# Point mutations in a minibinder against a Gemmatimonadota beta-D-galactosidase

The target was a beta-D-galactosidase from Gemmatimonadota.

Target sequence: MILTTLADSGAYEGLGPRVAAGLRWLREMDPAIADGRHAIDGGEGFALVSTYQTGPSTEKRFESHRVYVDLQYVAAGHERILHAPVGEMTVETPYEAATDIVFYADPPFSSSLLMRPGDLAVFHPGDGHKPGCMAGGRHEVKKVVVKVALS

Starting binder sequence: MSREERLVEAMLEFLAQNTSFSAAAGAARRYGDSAERLEEFLRRILRPEEARKFEEYLREVRRRQ

In silico complex, binder last:
């Protein structure tokens, strides 16, 4: 996984053209963009824009994806995202191709990533993550997740 | 908006709020045209505690229709 900012994300465009396209889309995004699904030009991927409430980590689930790399960007508010390598976790809900998601039981150890406005995290299929966790109480967060295919 | 469409939206909101926004977005794409198929999907993926909350939620949504 990578933890960076959108401002510094140019350092990671070398990961590939689809990642680079997703990062450019985020930099050009209207700050007032509506919640929902947005296409990225050329079919390179898509963005999911959502506003939701953070909560205790016990209310959230660890997940991973197999088809898409996640570019997770916080536009407003803040959250904690927990991270663990998928090899350290036990599958709780098997992979669903329709949603591109596996859910995991909580691992004994995880890292906590504080995500504030302008922060960006990159998760590939080996990165188990639990988004939506609160920091200092329940708060609204506006989150943008760009999904770009590995291949 | 039709009764089925309202039910689909309610179930997607439940999934987004109680499990995963990414799962809700994917389920909307795959199952958004059928409340029956979406309900079957949620029952397959929800943990037992989430499923109990879902049953109560769905009962309330249907009562309001």
């Amino acid at each position: 996984m990578i933890l960076t900012t959108l401002a510094d994300s140019g350092a990671y465009e070398g990961l590939g053209p689809r990642v680079a396209a997703g990062l450019r889309w985020l930099r050009e995004m209207d700050p007032a963009i509506a919640d929902g699904r947005h296409a990225i030009d050329g079919g390179e991927g898509f963005a999911l824009v959502s506003t939701y409430q953070t909560g205790p980590s016990t209310e959230k689930r660890f997940e991973s994806h197999r088809v898409y790399v996640d570019l997770q960007y916080v536009a407003a508010g803040h959250e904690r995202i927990l991270h663990a390598p998928v090899g350290e976790m036990t599958v709780e809900t098997p992979y669903e191709a329709a949603t591109d998601i596996v859910f995991y039981a909580d691992p004994p150890f995880s890292s906590s990533l504080l995500m504030r406005p302008g922060d960006l995290a990159v998760f590939h299929p080996g990165d188990g993550h639990k988004p939506g966790c609160m920091a200092g109480g329940r708060h609204e967060v506006k989150k943008v997740v760009v999904k770009v295919a590995l291949s | 908006m039709s009764r089925e469409e309202r039910l689909v939206e309610a179930m997607l909101e439940f999934l987004a709020q109680n499990t995963s926004f990414s799962a809700a977005a994917g389920a909307a794409r795959r199952y958004g045209d059928s409340a029956e198929r979406l309900e079957e999907f949620l029952r397959r993926i929800l943990r037992p505690e989430e499923a109990r909350k879902f049953e109560e939620y769905l009962r309330e949504v249907r009562r309001r229709q």

All structures and effects on binding were computed rather than measured, each outcome reflecting how favorably a predicted interface was scored.

## 1. Y31A

The mutation Y31A, in helix 2 of the starting binder, was predicted to weaken binding greatly. Tyr31 had rested against Ala98 in a target loop, and with alanine in its place the binder could not be positioned with confidence. The large aromatic side chain may have helped to seat the helix, and it was retained.

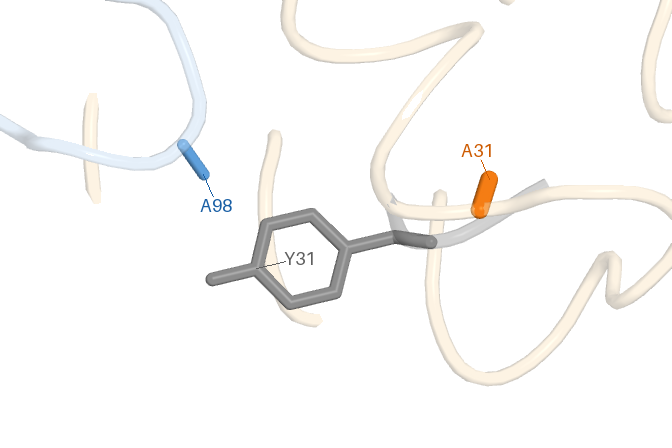
The Y31A mutation beside target Ala98, with the old side chain in gray, the new one in orange and the target residue in blue. These views use one predicted model apiece and draw its polar contacts as dashes; only those that persist from model to model count as bonds in the text.

## 2. L46F

Predicted affinity was essentially unchanged by L46F, in the loop after binder helix 3. Neither leucine nor phenylalanine made a consistent contact with the target, which probably explains why exchanging one hydrophobic side chain for another mattered so little. The starting sequence remained the best design so far.

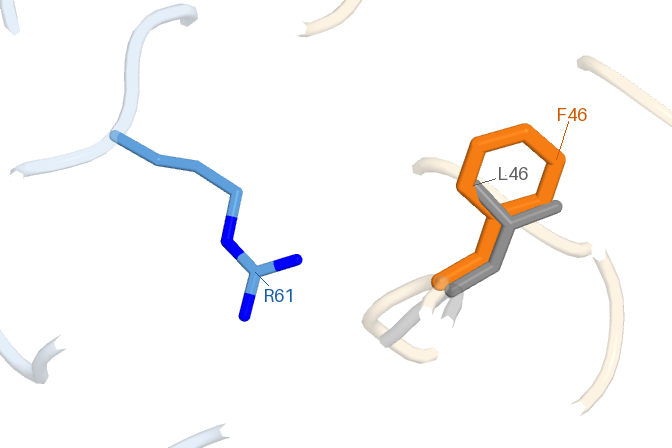
The L46F mutation, shown with target Arg61.

## 3. E50N

With E50N, in helix 4, predicted affinity fell. Binder Glu50 had formed a salt bridge with target Arg61, whereas the neutral asparagine only grazed target Glu59. Binder Ser20 also lost its packing against target Phe103. Removal of the charge pair was the simplest explanation, and the mutation was dropped.

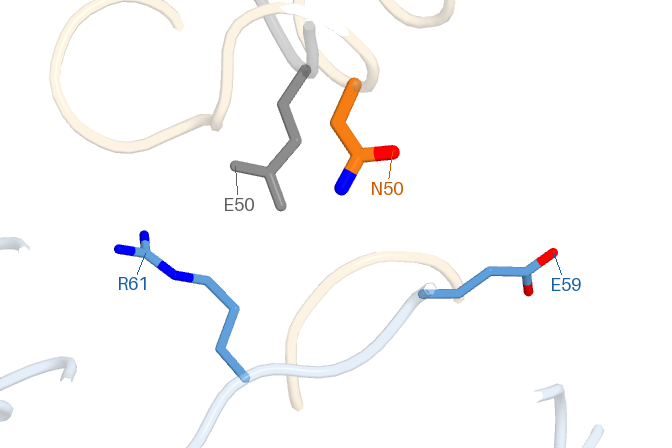
The E50N mutation with target Glu59 and Arg61.

## 4. A23V

The next step, A23V in helix 2, was predicted to strengthen binding. Alanine had scarcely reached target Thr99, Ile101 and Phe103, but valine packed against the last two, suggesting that its extra methyl groups filled space beside a hydrophobic patch. Elsewhere, binder Phe21 gained contact with target Tyr52, while binder Ser20 and Tyr31 lost their packing on target Phe103 and Ala98, respectively. This variant became the best design so far.

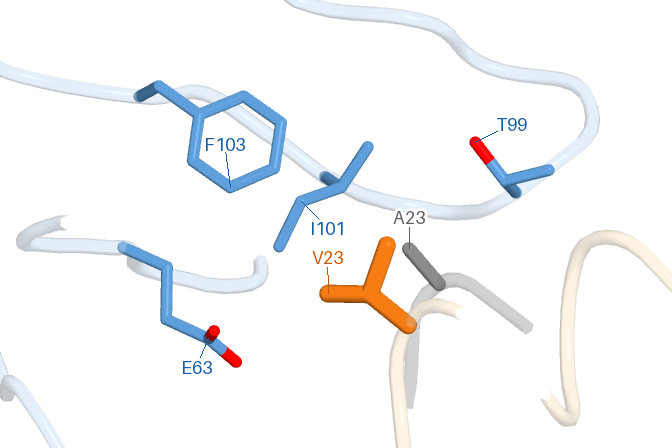
The A23V mutation among target Glu63, Thr99, Ile101 and Phe103.

## 5. L46F

Repeated on the design carrying Val23, L46F again left predicted affinity about level. Both the old and the new side chain merely brushed target Arg61, consistent with a loop position at the margin of the interface. Leucine was kept.

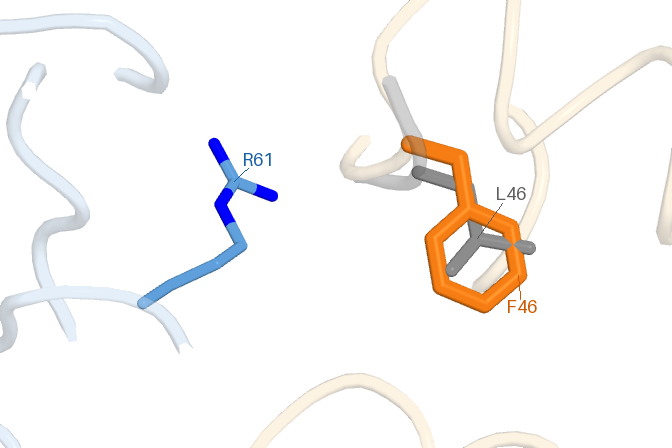
The L46F mutation and target Arg61.

## 6. V23L

Predicted affinity decreased sharply with V23L. Leucine kept the contacts with target Ile101 and Phe103 and added Thr99, but other binder residues rearranged. Thr19 left target Phe103, Phe21 lost target Tyr52 and gained Val49, and Gln17 came against target Tyr52. The patch seemed to have a preferred size, with alanine too small and leucine long enough to disturb the surrounding fit. Valine stayed.

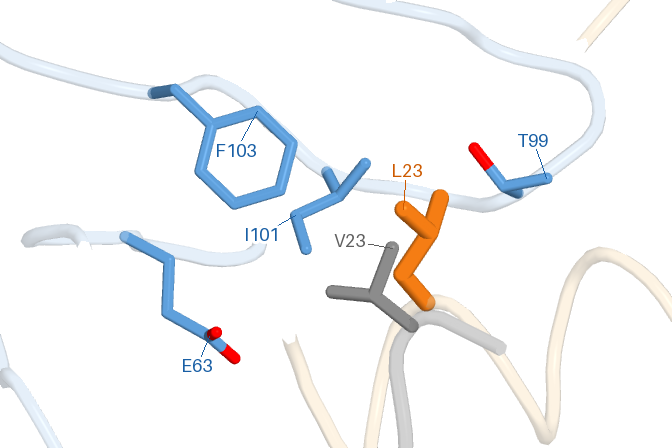
The V23L mutation with target Glu63, Thr99, Ile101 and Phe103.

## 7. R47M

The variant carrying R47M, in the loop between helices 3 and 4, was expected to be a much weaker binder. Arg47 had packed against target Arg61 and Glu92, placing two positive charges close together. Methionine removed that apparent repulsion, yet no reliable placement of the binder emerged, and the mutation was discarded. Arginine's contacts, perhaps including attraction to target Glu92, may have outweighed the cost of the like charges.

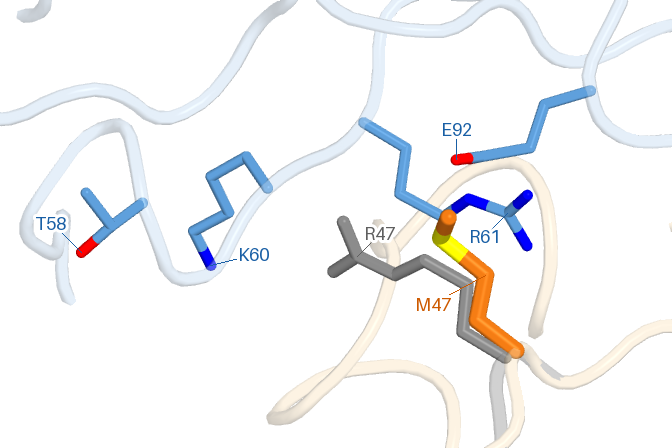
The R47M variant laid onto the earlier design's pose, with target Thr58, Lys60, Arg61 and Glu92.

## 8. R47S

A second mutation at this position, R47S, was also far inferior by the score to the best design so far. Serine lacks the reach that had brought arginine to target Arg61 and Glu92, and the modelled complex was again uncertain. Neither a long hydrophobic side chain nor a small polar one had replaced arginine, which was retained.

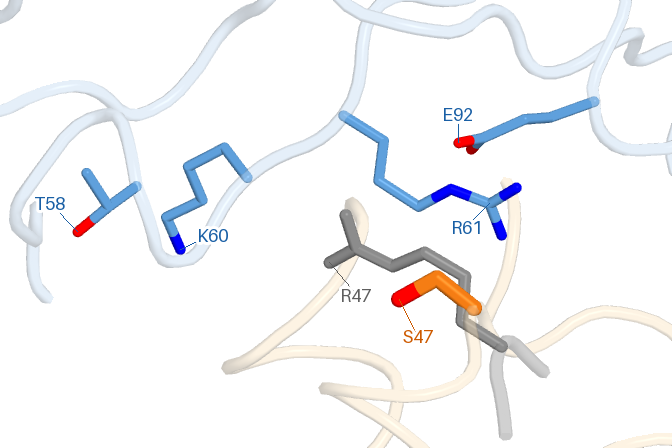
The R47S mutation with target Thr58, Lys60, Arg61 and Glu92.

## 9. R29H

With R29H, in helix 2, predicted affinity rose. Binder Arg29 had lain against target Arg37, another close pairing of positive charges. Histidine, which is shorter and mostly uncharged at neutral pH, preserved the packing and probably relieved the repulsion. The mutation joined A23V in the best design so far.

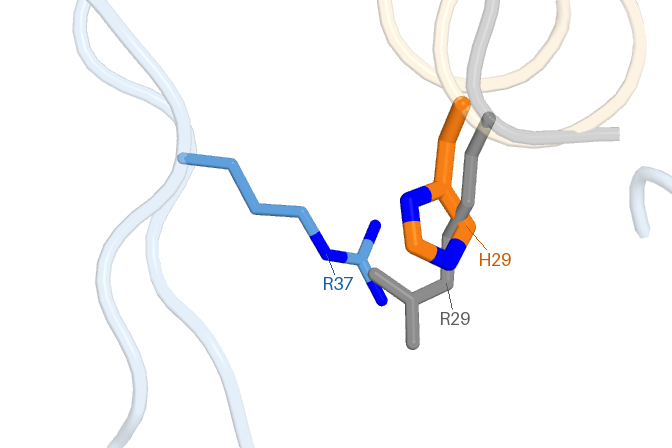
The R29H mutation beside target Arg37.

## 10. T19V

The helix 1 mutation T19V was predicted to weaken binding markedly and was not kept. Threonine and valine have similar shapes and both packed against target Phe103, so the local contact did not explain the result. Further away, binder Gln17 gained packing and a hydrogen bond with target Gln53, and binder Ser22 bonded to target Glu63, while binder His29 and Arg47 parted from target Arg37 and Glu92, respectively. The threonine hydroxyl may have helped to set the binder's local geometry.

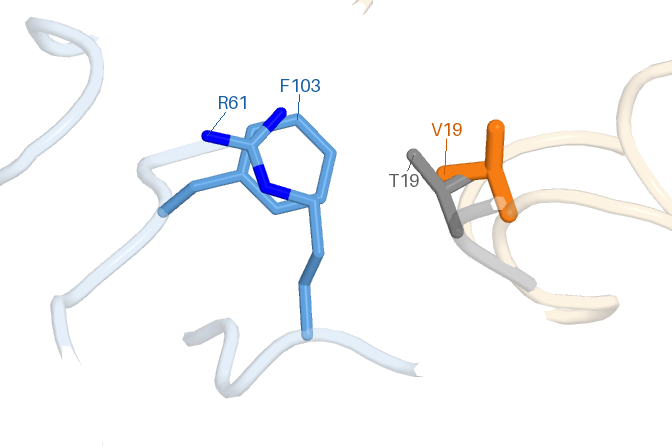
The T19V mutation with target Arg61 and Phe103.

## 11. R30Y

Introducing R30Y into helix 2 lowered predicted affinity. Arginine had touched target Ala98, and tyrosine lay against both Ala98 and Thr99. The contacts gave no clear reason for the decline, although a positive, flexible side chain may suit a target loop that carries the acidic Glu96. Binder Arg30 was retained.

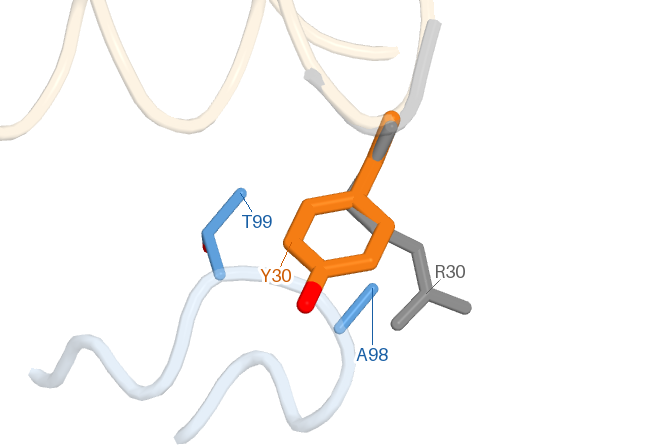
The R30Y mutation against target Ala98 and Thr99.

## 12. R47T

Predicted affinity fell steeply with R47T. Threonine made no lasting target contact in place of those with Arg61 and Glu92, and the binder shifted. Its Gln17 lost a backbone hydrogen bond to target Lys60 and engaged target Gln53, its Thr19 left target Phe103, and its Ser20 moved from target Pro131 to Phe103. These distant changes suggested that Arg47 helped to orient the whole binder, and the mutation was set aside.

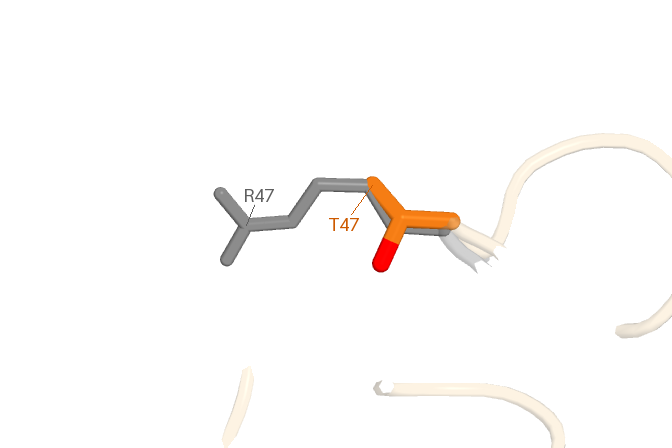
The R47T mutation, with the old binder laid onto the new pose.

## 13. R44K

The R44K variant, altered in helix 3, was inferior by the score and was not carried forward. Both side chains formed a salt bridge with target Glu96, so no lost contact accounted for the difference. Arginine's guanidinium group can engage both oxygens of a carboxylate and may have offered better geometry than lysine's single amino group.

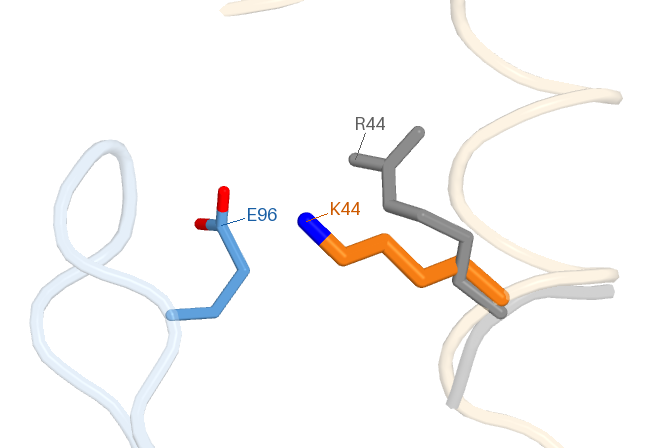
The R44K mutation and target Glu96.

## 14. A16D

A large decrease in predicted affinity followed A16D, in helix 1. Alanine had lightly touched target Lys60, but aspartate found no stable partner, despite that lysine's opposite charge. Binder Gln17 lost its backbone hydrogen bond to target Lys60, binder Ser20 its packing on target Pro131, and binder Tyr31 a hydrogen bond to target Glu96. Aspartate is a poor helix former and costly to desolvate, either of which could have unsettled this region. Alanine was kept.

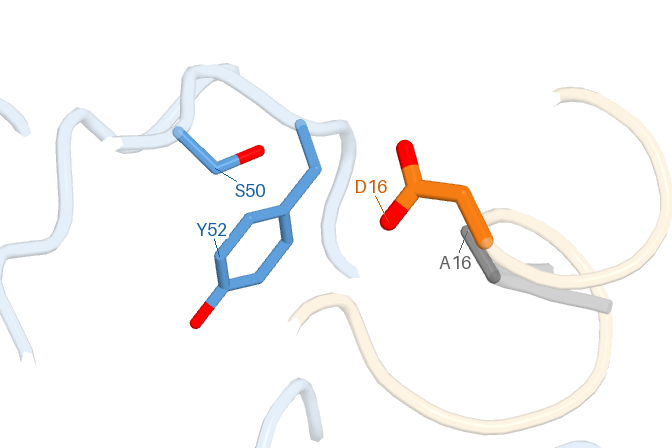
The A16D mutation with target Ser50 and Tyr52.

## 15. R47Q

With R47Q, the design was expected to be a far weaker binder. Glutamine only skimmed target Arg61, and the binder moved on the target. As with threonine, binder Gln17, Thr19 and Ser20 lost their respective contacts with target Lys60, Phe103 and Pro131, although Gln17 gained target Tyr52 and Gln53. Even a fairly long polar residue was insufficient, which suggested a need for arginine's charge, its reach or both. Arg47 remained.

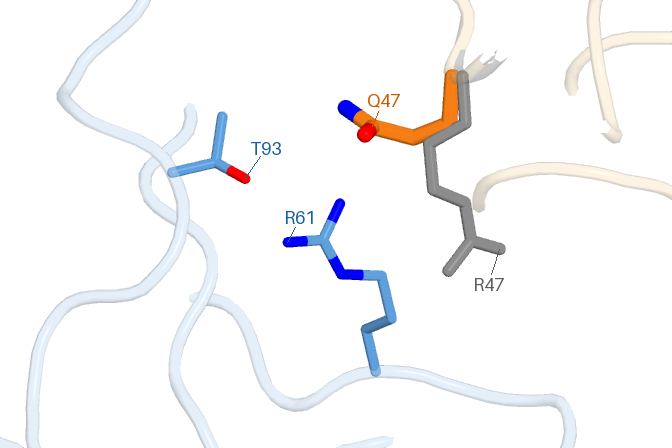
The R47Q mutation with target Arg61 and Thr93, the old binder laid onto the new pose.

## 16. F21A

Predicted affinity increased with F21A, in helix 2, and the mutation was kept. Phenylalanine had lain against target Ser50 and Tyr52, whereas alanine packed against Tyr52 and Lys143. Binder Gln17 gained packing on target Tyr52 and Gln53 and a hydrogen bond to the Gln53 backbone. In exchange, binder His29, Tyr31 and Ile45 lost their respective contacts with target Arg37, Glu96 and Thr93.

Removing the ring may have let the helix settle more closely onto the target's strands. The new Gln17 contacts were unlikely to be the whole explanation, since similar ones had appeared in the much inferior T19V, R47T and R47Q variants.

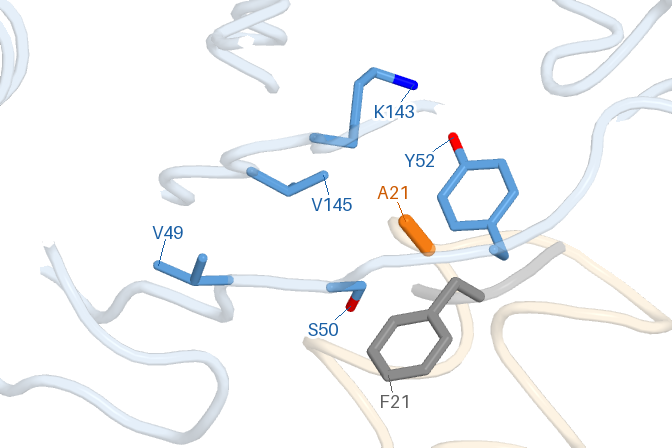
The F21A mutation among target Val49, Ser50, Tyr52, Lys143 and Val145.

## The final design

The best design overall combined A23V, R29H and F21A. It was far superior to the starting design by the score, and its interface was predicted with confidence.

Final binder sequence: MSREERLVEAMLEFLAQNTSASVAAGAAHRYGDSAERLEEFLRRILRPEEARKFEEYLREVRRRQ

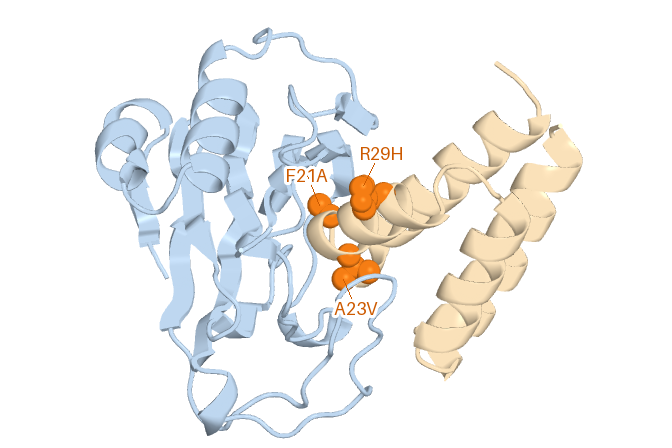
The final complex, with the target in pale blue, the binder in pale orange and the side chains that differ from the start as orange spheres.

## What the predictions favor against this target

Binder helix 2 carried much of the modelled interface, and the predictions favored compact side chains at two of its positions: alanine at 21, against target Tyr52 and Lys143, and valine at 23, against target Ile101 and Phe103. At binder position 29, near target Arg37, histidine was preferred to arginine and finally rested on target Phe46. Along the target loop from Glu96 to Thr99, the favored binder residues were larger, namely Arg30, Tyr31 and the salt-bridging Arg44. The predictions also favored keeping binder Thr19 on target Phe103, binder Arg47 beside target Arg61, and the acidic binder Glu50, which paired with Arg61 in the starting design.

Other binder residues contributed but were never varied, so their preferences remained untested. Ser22 formed hydrogen bonds with target Glu63, His65, Asp70 and Lys147, Ser20 bonded to target Glu63, and Gln17 linked target Tyr52, Gln53 and Lys60. Binder Ala25, Phe41 and Ile45 supplied nonpolar packing.

The predictions argued against leucine at binder position 23, phenylalanine at 21, aspartate at 16, tyrosine at 30, truncation at 31 and every neutral replacement tried at 47 or 50. Even the conservative T19V and R44K mutations were disfavored. Added contacts and the removal of like charges were each unreliable guides, and the predictions favored side chains whose size and charge suited their particular site.